# Designing a nanobody against a DUF2294 family protein

Target, from a Solirubrobacterales bacterium: MRVQPDPESGFSPGSHDTRGHSSSPLLEISNATVRLYKAAFGRGPTHARARFAGPDTLVVLLQDTLTVSERRLVEVGEHERLRAHRLLLHQTVETEIRAIIEQTLGRSITSLICGLDPQRDIAVEVAVLAPATHAEPEVLTPQQAGPPQG

Starting nanobody: EVQLQASGGGFVQPGGSLRLSCAASGYNISTAMMGWFRQAPGKEREFVSAIKGRDPSTTYYADSVKGRFTISRDNSKNTVYLQMNSLRAEDTATYYCAPVYGPLFFRNPELIGYWGQGTQVTVSS

The two are predicted to dock like this:
């Protein structure tokens, strides 16, 4: 499978600059989170997507995150215990998850919420971000006016 | 594209000094923790030093370089530096810079997704 040379490289914000790789802040967040999940839980998700939900909320959706043994626990009906254990283990890497999002966006997180649907094998990180500076208008229209700040 | 270009390596005698630079383009280092790593022939890549972006007074050093190396940054030049003093033969390695997301990354360099080209440091009498 040789489609692109390095889609998982850790890229920084500034996605409109000239590049040899596809990069954006959202792609960096999803790729770094996948690598962290592999280190923390033994297996990384095979699909990851980071998207804003309005100006101050970021959602990272992660699919196919469970190890073989964890899937067996779901198969025998122990999915609620698995969810609880996964959420406890998440706490051991919460600092790194926060740093991935905060450093890449240059914004502070006021609340980080994680969840897992073990039967569908979907995990989520929801970051509520501190509001933008006072120079950014409080416009919640479907399309933001072009930002006056550069 | 994001580019991290390490430079300033060279051949130096034991006890000498070198200053490495890591210039970033397409990437604003002012909010990122940046780290230096090195890889000697036949060895795993290992952590050398790191500096926080939001609090640049916060620095980290591997025990093997503490007191001899000093990391710093100049955000106006989008550049991180490693001042290496009192160099020893065991400091011979290729040195790399990379963004990191905390101390877990110091012990697990494989978590880092992008390594710029390194710069060779050779310390030999």
């Amino acid at each position: 499978m040789r489609v692109q040379p390095d889609p998982e490289s850790g890229f920084s914000p500034g996605s409109h600059d000239t590049r040899g790789h596809s990069s954006s802040p959202l792609l960096e967040i999803s790729n770094a989170t996948v690598r962290l999940y592999k280190a923390a839980f033994g297996r990384g998700p095979t699909h990851a997507r980071a998207r804003f939900a309005g100006p101050d909320t970021l959602v990272v959706l992660l699919q196919d995150t469970l190890t073989v043994s964890e899937r067996r626990l779901v198969e025998v009906g122990e999915h609620e215990r698995l969810r609880a254990h996964r959420l406890l283990l998440h706490q051991t890497v919460e600092t790194e998850i926060r740093a991935i999002i905060e450093q890449t966006l240059g914004r502070s997180i006021t609340s980080l919420i994680c969840g897992l649907d073990p039967q569908r094998d979907i995990a989520v990180e929801v970051a509520v971000l501190a509001p933008a500076t006072h120079a950014e208008p409080e416009v919640l229209t479907p399309q933001q006016a072009g930002p006056p700040q550069g | 594209e994001v580019q991290l270009q390490a430079s300033g390596g060279g051949f130096v005698q034991p006890g000498g000094s070198l200053r490495l630079s890591c210039a970033a383009s397409g990437y604003n280092i002012s909010t990122a923790m940046m780290g230096w790593f090195r890889q000697a022939p036949g060895k795993e890549r290992e952590f050398v030093s790191a500096i926080k972006g939001r609090d640049p007074s916060t620095t980290y050093y591997a025990d093997s370089v503490k007191g001899r190396f000093t990391i710093s940054r100049d955000n106006s030049k989008n550049t991180v530096y490693l001042q290496m003093n009192s160099l020893r033969a065991e400091d011979t390695a290729t040195y790399y810079c990379a963004p990191v997301y905390g101390p877990l990354f110091f012990r697990n360099p494989e978590l880092i997704g992008y390594w710029g080209q390194g710069t060779q440091v050779t310390v030999s009498s």

The site was largely helical. From the binder's CDR3 loop, Tyr101 hydrogen-bonded to target Glu28 and lay against Ala99, Ile100 and Gln103. Binder Leu104 and Phe105 rested on target Glu96, and binder Leu111 met target Arg35. From CDR1, Thr31 hydrogen-bonded to the backbone of target Gln103.

Numbering runs sequentially along each chain, without an antibody scheme. All structures and outcomes were computed; none of these nanobodies was made or assayed.

## Round 1: Tyr101Leu

Tyr101Leu was predicted to bind far worse than the starting design. The variant could not be placed reliably on the target. Leucine lacks both the hydroxyl that reached target Glu28 and the broad ring beside Ala99, Ile100 and Gln103, so hydrophobicity alone was apparently insufficient.

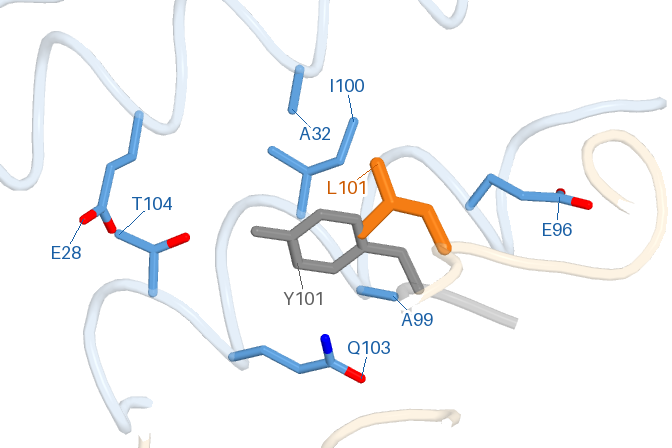
Tyr101Leu with target residues including Glu28, Ile100 and Gln103 (old side chain gray, new orange, target blue). Each close-up shows one of several predicted models, with close polar atoms joined by dashes; only those that persist from model to model count as bonds in the text.

## Round 2: Met33Ile, Thr58Val and Phe105Trp

Together, Met33Ile, Thr58Val and Phe105Trp greatly outperformed the start in silico and were carried forward. Where phenylalanine had met only target Glu96, the larger tryptophan also reached Leu36 and Ile100. Binder position 33 still grazed target Gln103, and position 58 made no lasting contact. Covering more hydrophobic surface plausibly helped, but the binder also moved, and no replacement was tried alone.

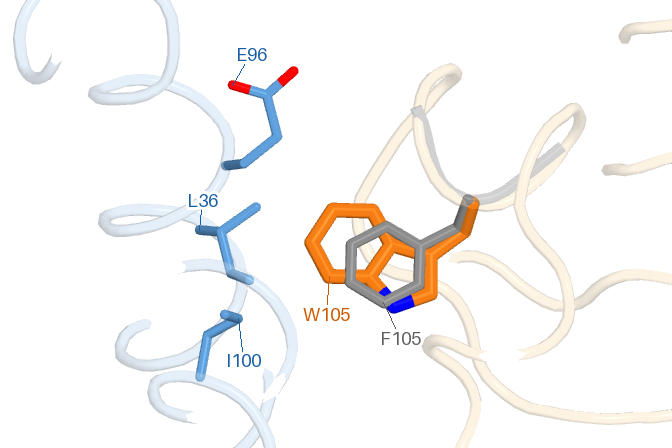
Phe105Trp with target Leu36, Glu96 and Ile100, the old binder overlaid on the new pose.

## Round 3: Glu110Tyr

Glu110Tyr was predicted to destabilize the complex severely relative to the best design so far. The glutamate had only brushed target Arg35, and the variant had no dependable placement. Lost charge attraction or added bulk may have mattered, but so slight a contact left the cause unclear.

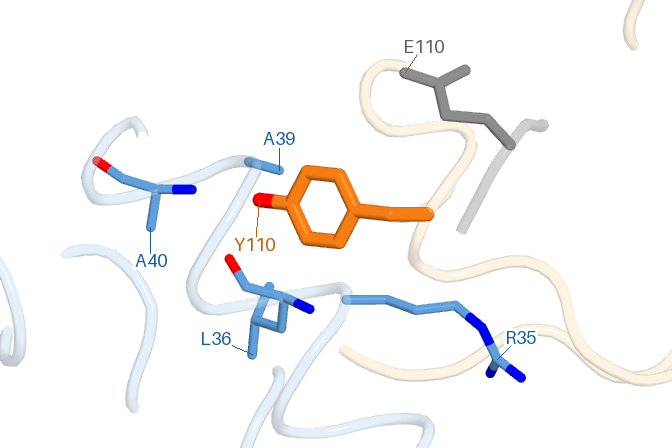
Glu110Tyr overlaid on the earlier pose, with target Arg35, Leu36, Ala39 and Ala40.

## Round 4: Asn28Thr

Asn28Thr left predicted binding about the same and was not kept. As the binder shifted, a faint contact with target Pro148 gave way to equally faint ones with Leu140 and Gln143. Neither small polar side chain appeared to contribute much.

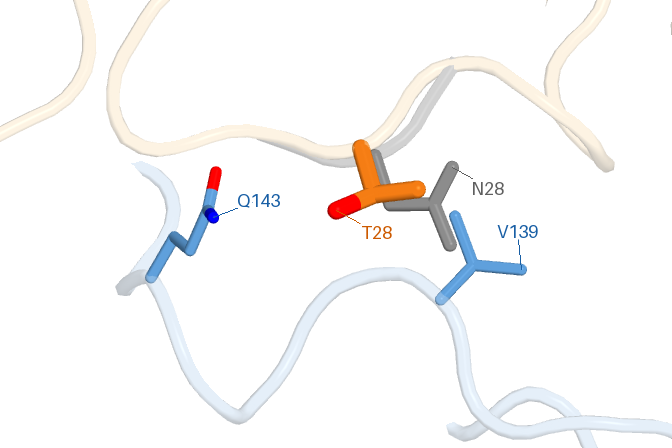
Asn28Thr with target Val139 and Gln143, the old binder overlaid on the new pose.

## Round 5: Tyr114Phe

In silico, Tyr114Phe roughly matched the best design so far, which stayed in place. Tyrosine had leaned on target His21, whereas phenylalanine, lacking the hydroxyl, found no regular partner in the shifted complex. That contact therefore seemed dispensable.

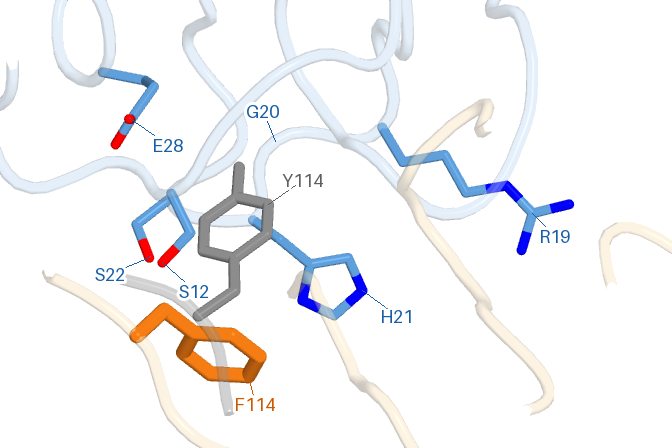
Tyr114Phe with target residues including Arg19, His21 and Glu28.

## Round 6: Tyr27Trp, Tyr101Val and Gly113Arg

The combination of Tyr27Trp, Tyr101Val and Gly113Arg underperformed badly in silico. No trustworthy arrangement emerged. Valine could not supply tyrosine's hydrogen bond to target Glu28, and the new arginine might have repelled target Arg35, which the glycine had skimmed. Binder Tyr27 had had no stable contact to lose. The individual effects could not be separated.

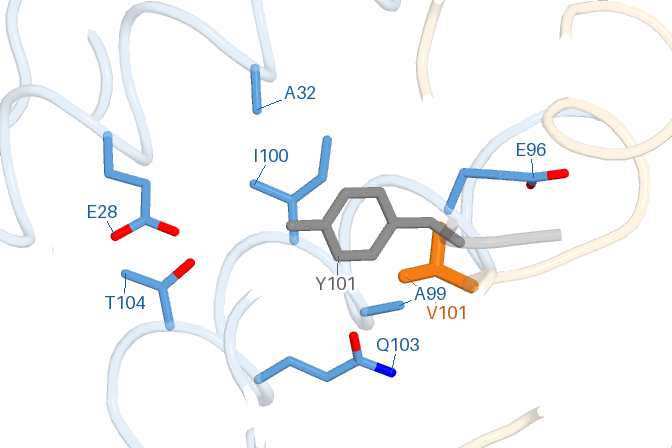
Tyr101Val with target residues including Glu28, Ala99, Ile100 and Gln103.

## Round 7: Tyr27Asn

With Tyr27Asn, predicted binding was essentially unchanged, and tyrosine was retained. Asparagine lightly touched target Ser23, while the binder moved and its Leu111 lost contact with target Ala39. An aromatic ring at position 27 appeared unnecessary in this design.

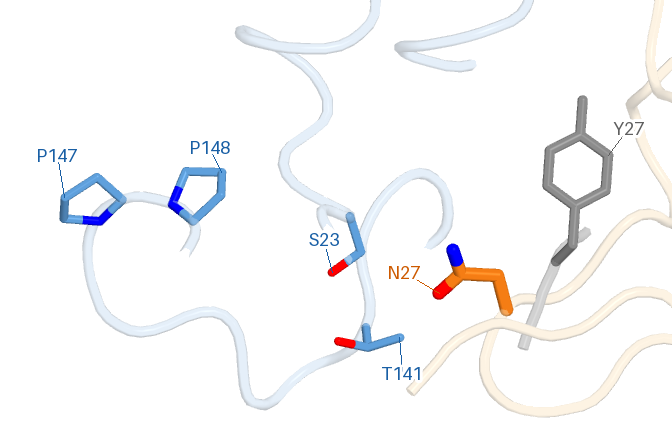
Tyr27Asn with target Ser23, Thr141, Pro147 and Pro148.

## Round 8: Thr31Val and Tyr101Thr

Pairing Thr31Val with Tyr101Thr gave far worse predicted binding. The binder's position became uncertain. Valine resembles threonine in shape but has no hydroxyl to offer the backbone of target Gln103. At position 101, threonine has a hydroxyl but was probably too short to reach target Glu28 or replace the ring. Either loss could have contributed.

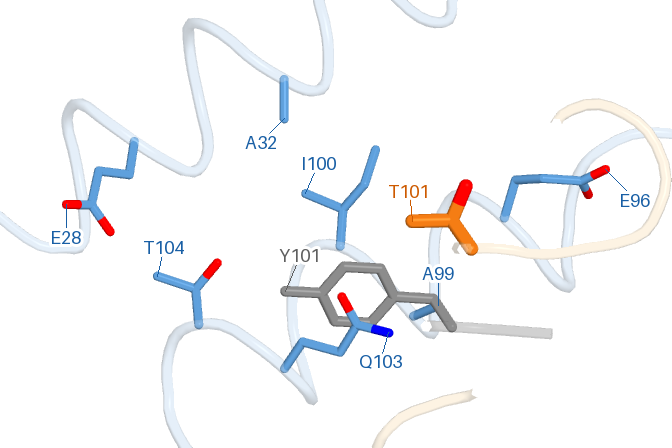
Tyr101Thr with target residues including Glu28, Ala99, Ile100 and Gln103.

## Round 9: Tyr27Ile, Leu104Gly and Leu111Thr

Strong destabilization was predicted for Tyr27Ile, Leu104Gly and Leu111Thr together. The complex could not be modelled with confidence. Binder Leu104 had covered target Glu96, and binder Leu111 had lain along target Arg35 and Ala39. Even charged residues offer carbon chains for packing, so shrinking both leucines plausibly cost more than changing the unengaged Tyr27, although none was isolated.

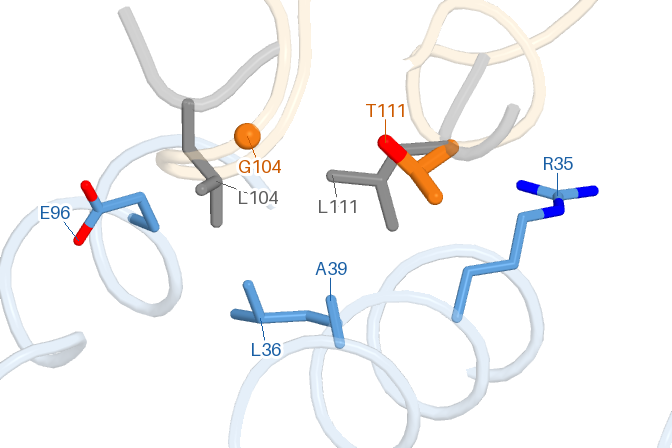
Leu111Thr and Leu104Gly overlaid on the earlier pose, with target Arg35, Leu36, Ala39 and Glu96.

## Round 10: Tyr101Pro

Tyr101Pro greatly underperformed the best design so far in silico. Again there was no reliable placement. Proline restricts the backbone, but leucine had also fared poorly here, so the simpler inference was that tyrosine's ring and its bond to target Glu28 were missed.

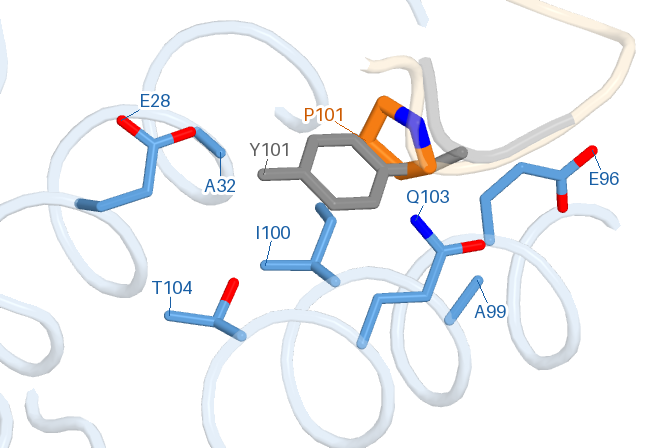
Tyr101Pro overlaid on the earlier pose, with target residues including Glu28, Ile100 and Gln103.

## Round 11: Ala32Arg and Gly53Ser

Ala32Arg with Gly53Ser was predicted to stabilize the complex, and both were kept. Alanine had scarcely reached target Gln103; the long, positive arginine lay against it and formed a salt bridge with target Glu28. Position 53 remained without a steady partner.

The binder also resettled: its Val2 met target Ser23, its Tyr101 met target Ala32, and a backbone hydrogen bond to target Gln103 passed from its Val100 to its Ile33. The salt bridge was a plausible contributor, though the gain belonged to the pair.

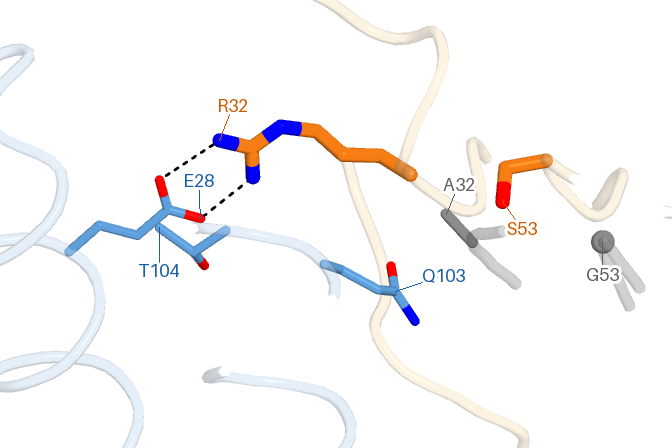
Ala32Arg and Gly53Ser with target Glu28, Gln103 and Thr104.

## Round 12: Ser30Thr, Arg54Thr and Trp105His

A variant carrying Ser30Thr, Arg54Thr and Trp105His was predicted to bind far worse. Histidine, smaller and more polar than tryptophan, kept target Glu96 but lost Ile100. Position 54 traded contact with target Pro137 for a glancing touch on Glu138, and position 30 stayed unengaged. In the shifted complex, binder Val2 left target Ser23. A new backbone hydrogen bond from binder Leu104 to target Glu96 apparently could not offset the lost packing.

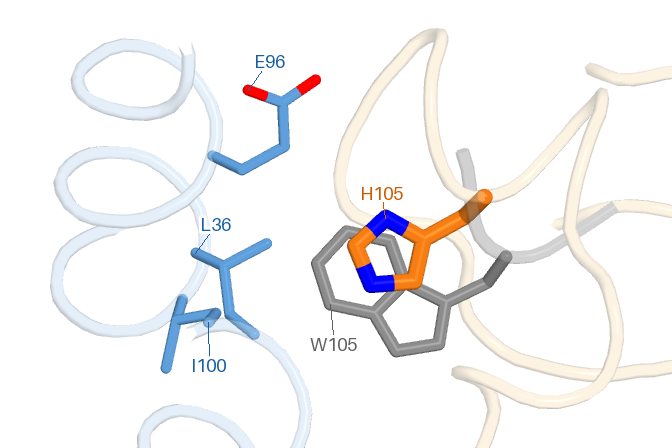
Trp105His with target Leu36, Glu96 and Ile100.

## Round 13: Asn28Thr, Thr31Ser and Gly113Asp

Asn28Thr, Thr31Ser and Gly113Asp jointly underperformed in silico. Target Arg35 gained a salt bridge to binder Asp113 and a backbone hydrogen bond with binder Glu110, while position 28 remained free. Serine kept the bond to target Gln103 but lost contact with Gly106, perhaps for want of threonine's methyl group. The contacts did not fully explain the decline.

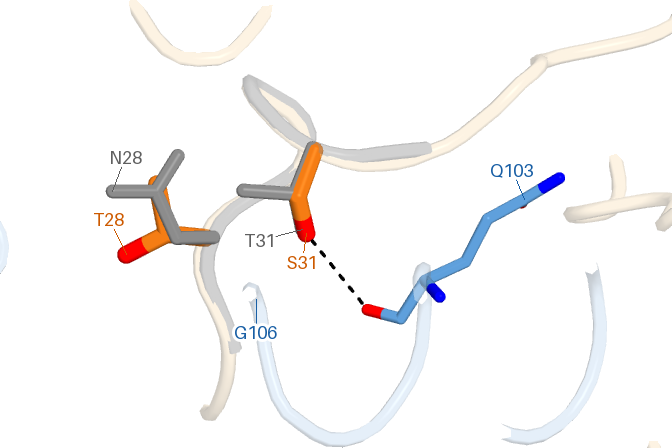
Thr31Ser and Asn28Thr with target Gln103 and Gly106, the old binder overlaid on the new pose.

## Round 14: Phe106Met

Phe106Met was predicted to bind better and became part of the best design so far. Neither side chain consistently touched the target, so direct contacts offered no explanation. Flexible methionine may have let CDR3 settle differently as the binder shifted.

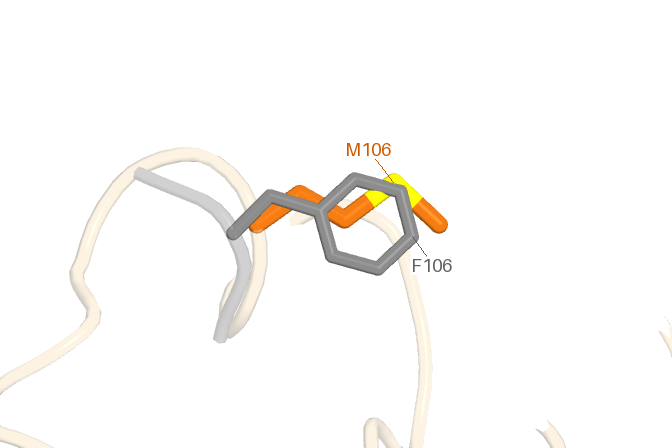
Phe106Met, with no target residue near enough to draw.

## Round 15: Tyr27Leu and Leu104Val

Tyr27Leu plus Leu104Val was predicted to destabilize the complex greatly. Valine kept target Glu96 and added Leu36; as the binder moved, its Trp105 also reached target Leu36 and its Leu111 reached target Ala39. However, position 27 lost a faint contact with target Glu28, and binder Arg32 no longer rested on target Gln103. The shift may have favored one side of the site at the other's expense, but the cause remained uncertain.

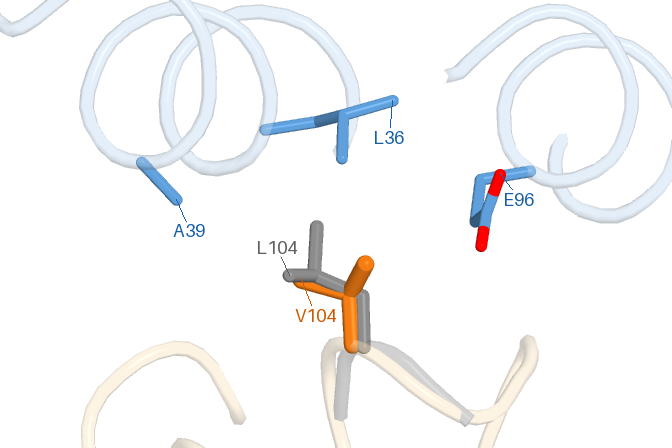
Leu104Val with target Leu36, Ala39 and Glu96, the old binder overlaid on the new pose.

## The overall best design

The design from round 14 combined Ala32Arg, Met33Ile, Gly53Ser, Thr58Val, Phe105Trp and Phe106Met. It far outperformed the start in silico, with a confidently modelled interface.

Final sequence: EVQLQASGGGFVQPGGSLRLSCAASGYNISTRIMGWFRQAPGKEREFVSAIKSRDPSVTYYADSVKGRFTISRDNSKNTVYLQMNSLRAEDTATYYCAPVYGPLWMRNPELIGYWGQGTQVTVSS

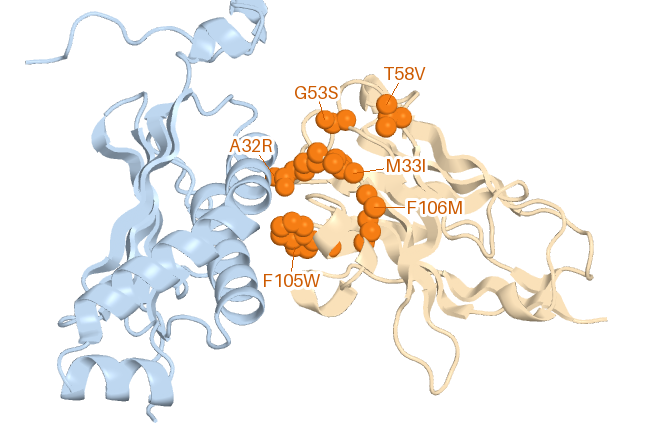
The whole final complex, with the target pale blue, the binder pale orange and side chains differing from the start as orange spheres.

## What this target wants from a binder

The predictions favored Tyr101 as the binder's anchor, with its hydroxyl at target Glu28 and its ring against target Ala32, Ala99, Ile100 and Gln103. In CDR1, they favored a positive Arg32 facing target Glu28, flanked by Thr31 and Ile33, both hydrogen-bonded to target Gln103.

Elsewhere in CDR3, the favored side chains were large and hydrophobic: Leu104 on target Glu96, Trp105 across target Glu96 and Ile100, and Leu111 along target Arg35. Methionine was preferred to phenylalanine at binder position 106.

The predictions argued against replacing binder Tyr101 or introducing tyrosine at 110. Less certainly, since those replacements came in groups, they also disfavored changing Thr31 or shrinking the side chains at 104, 105 and 111.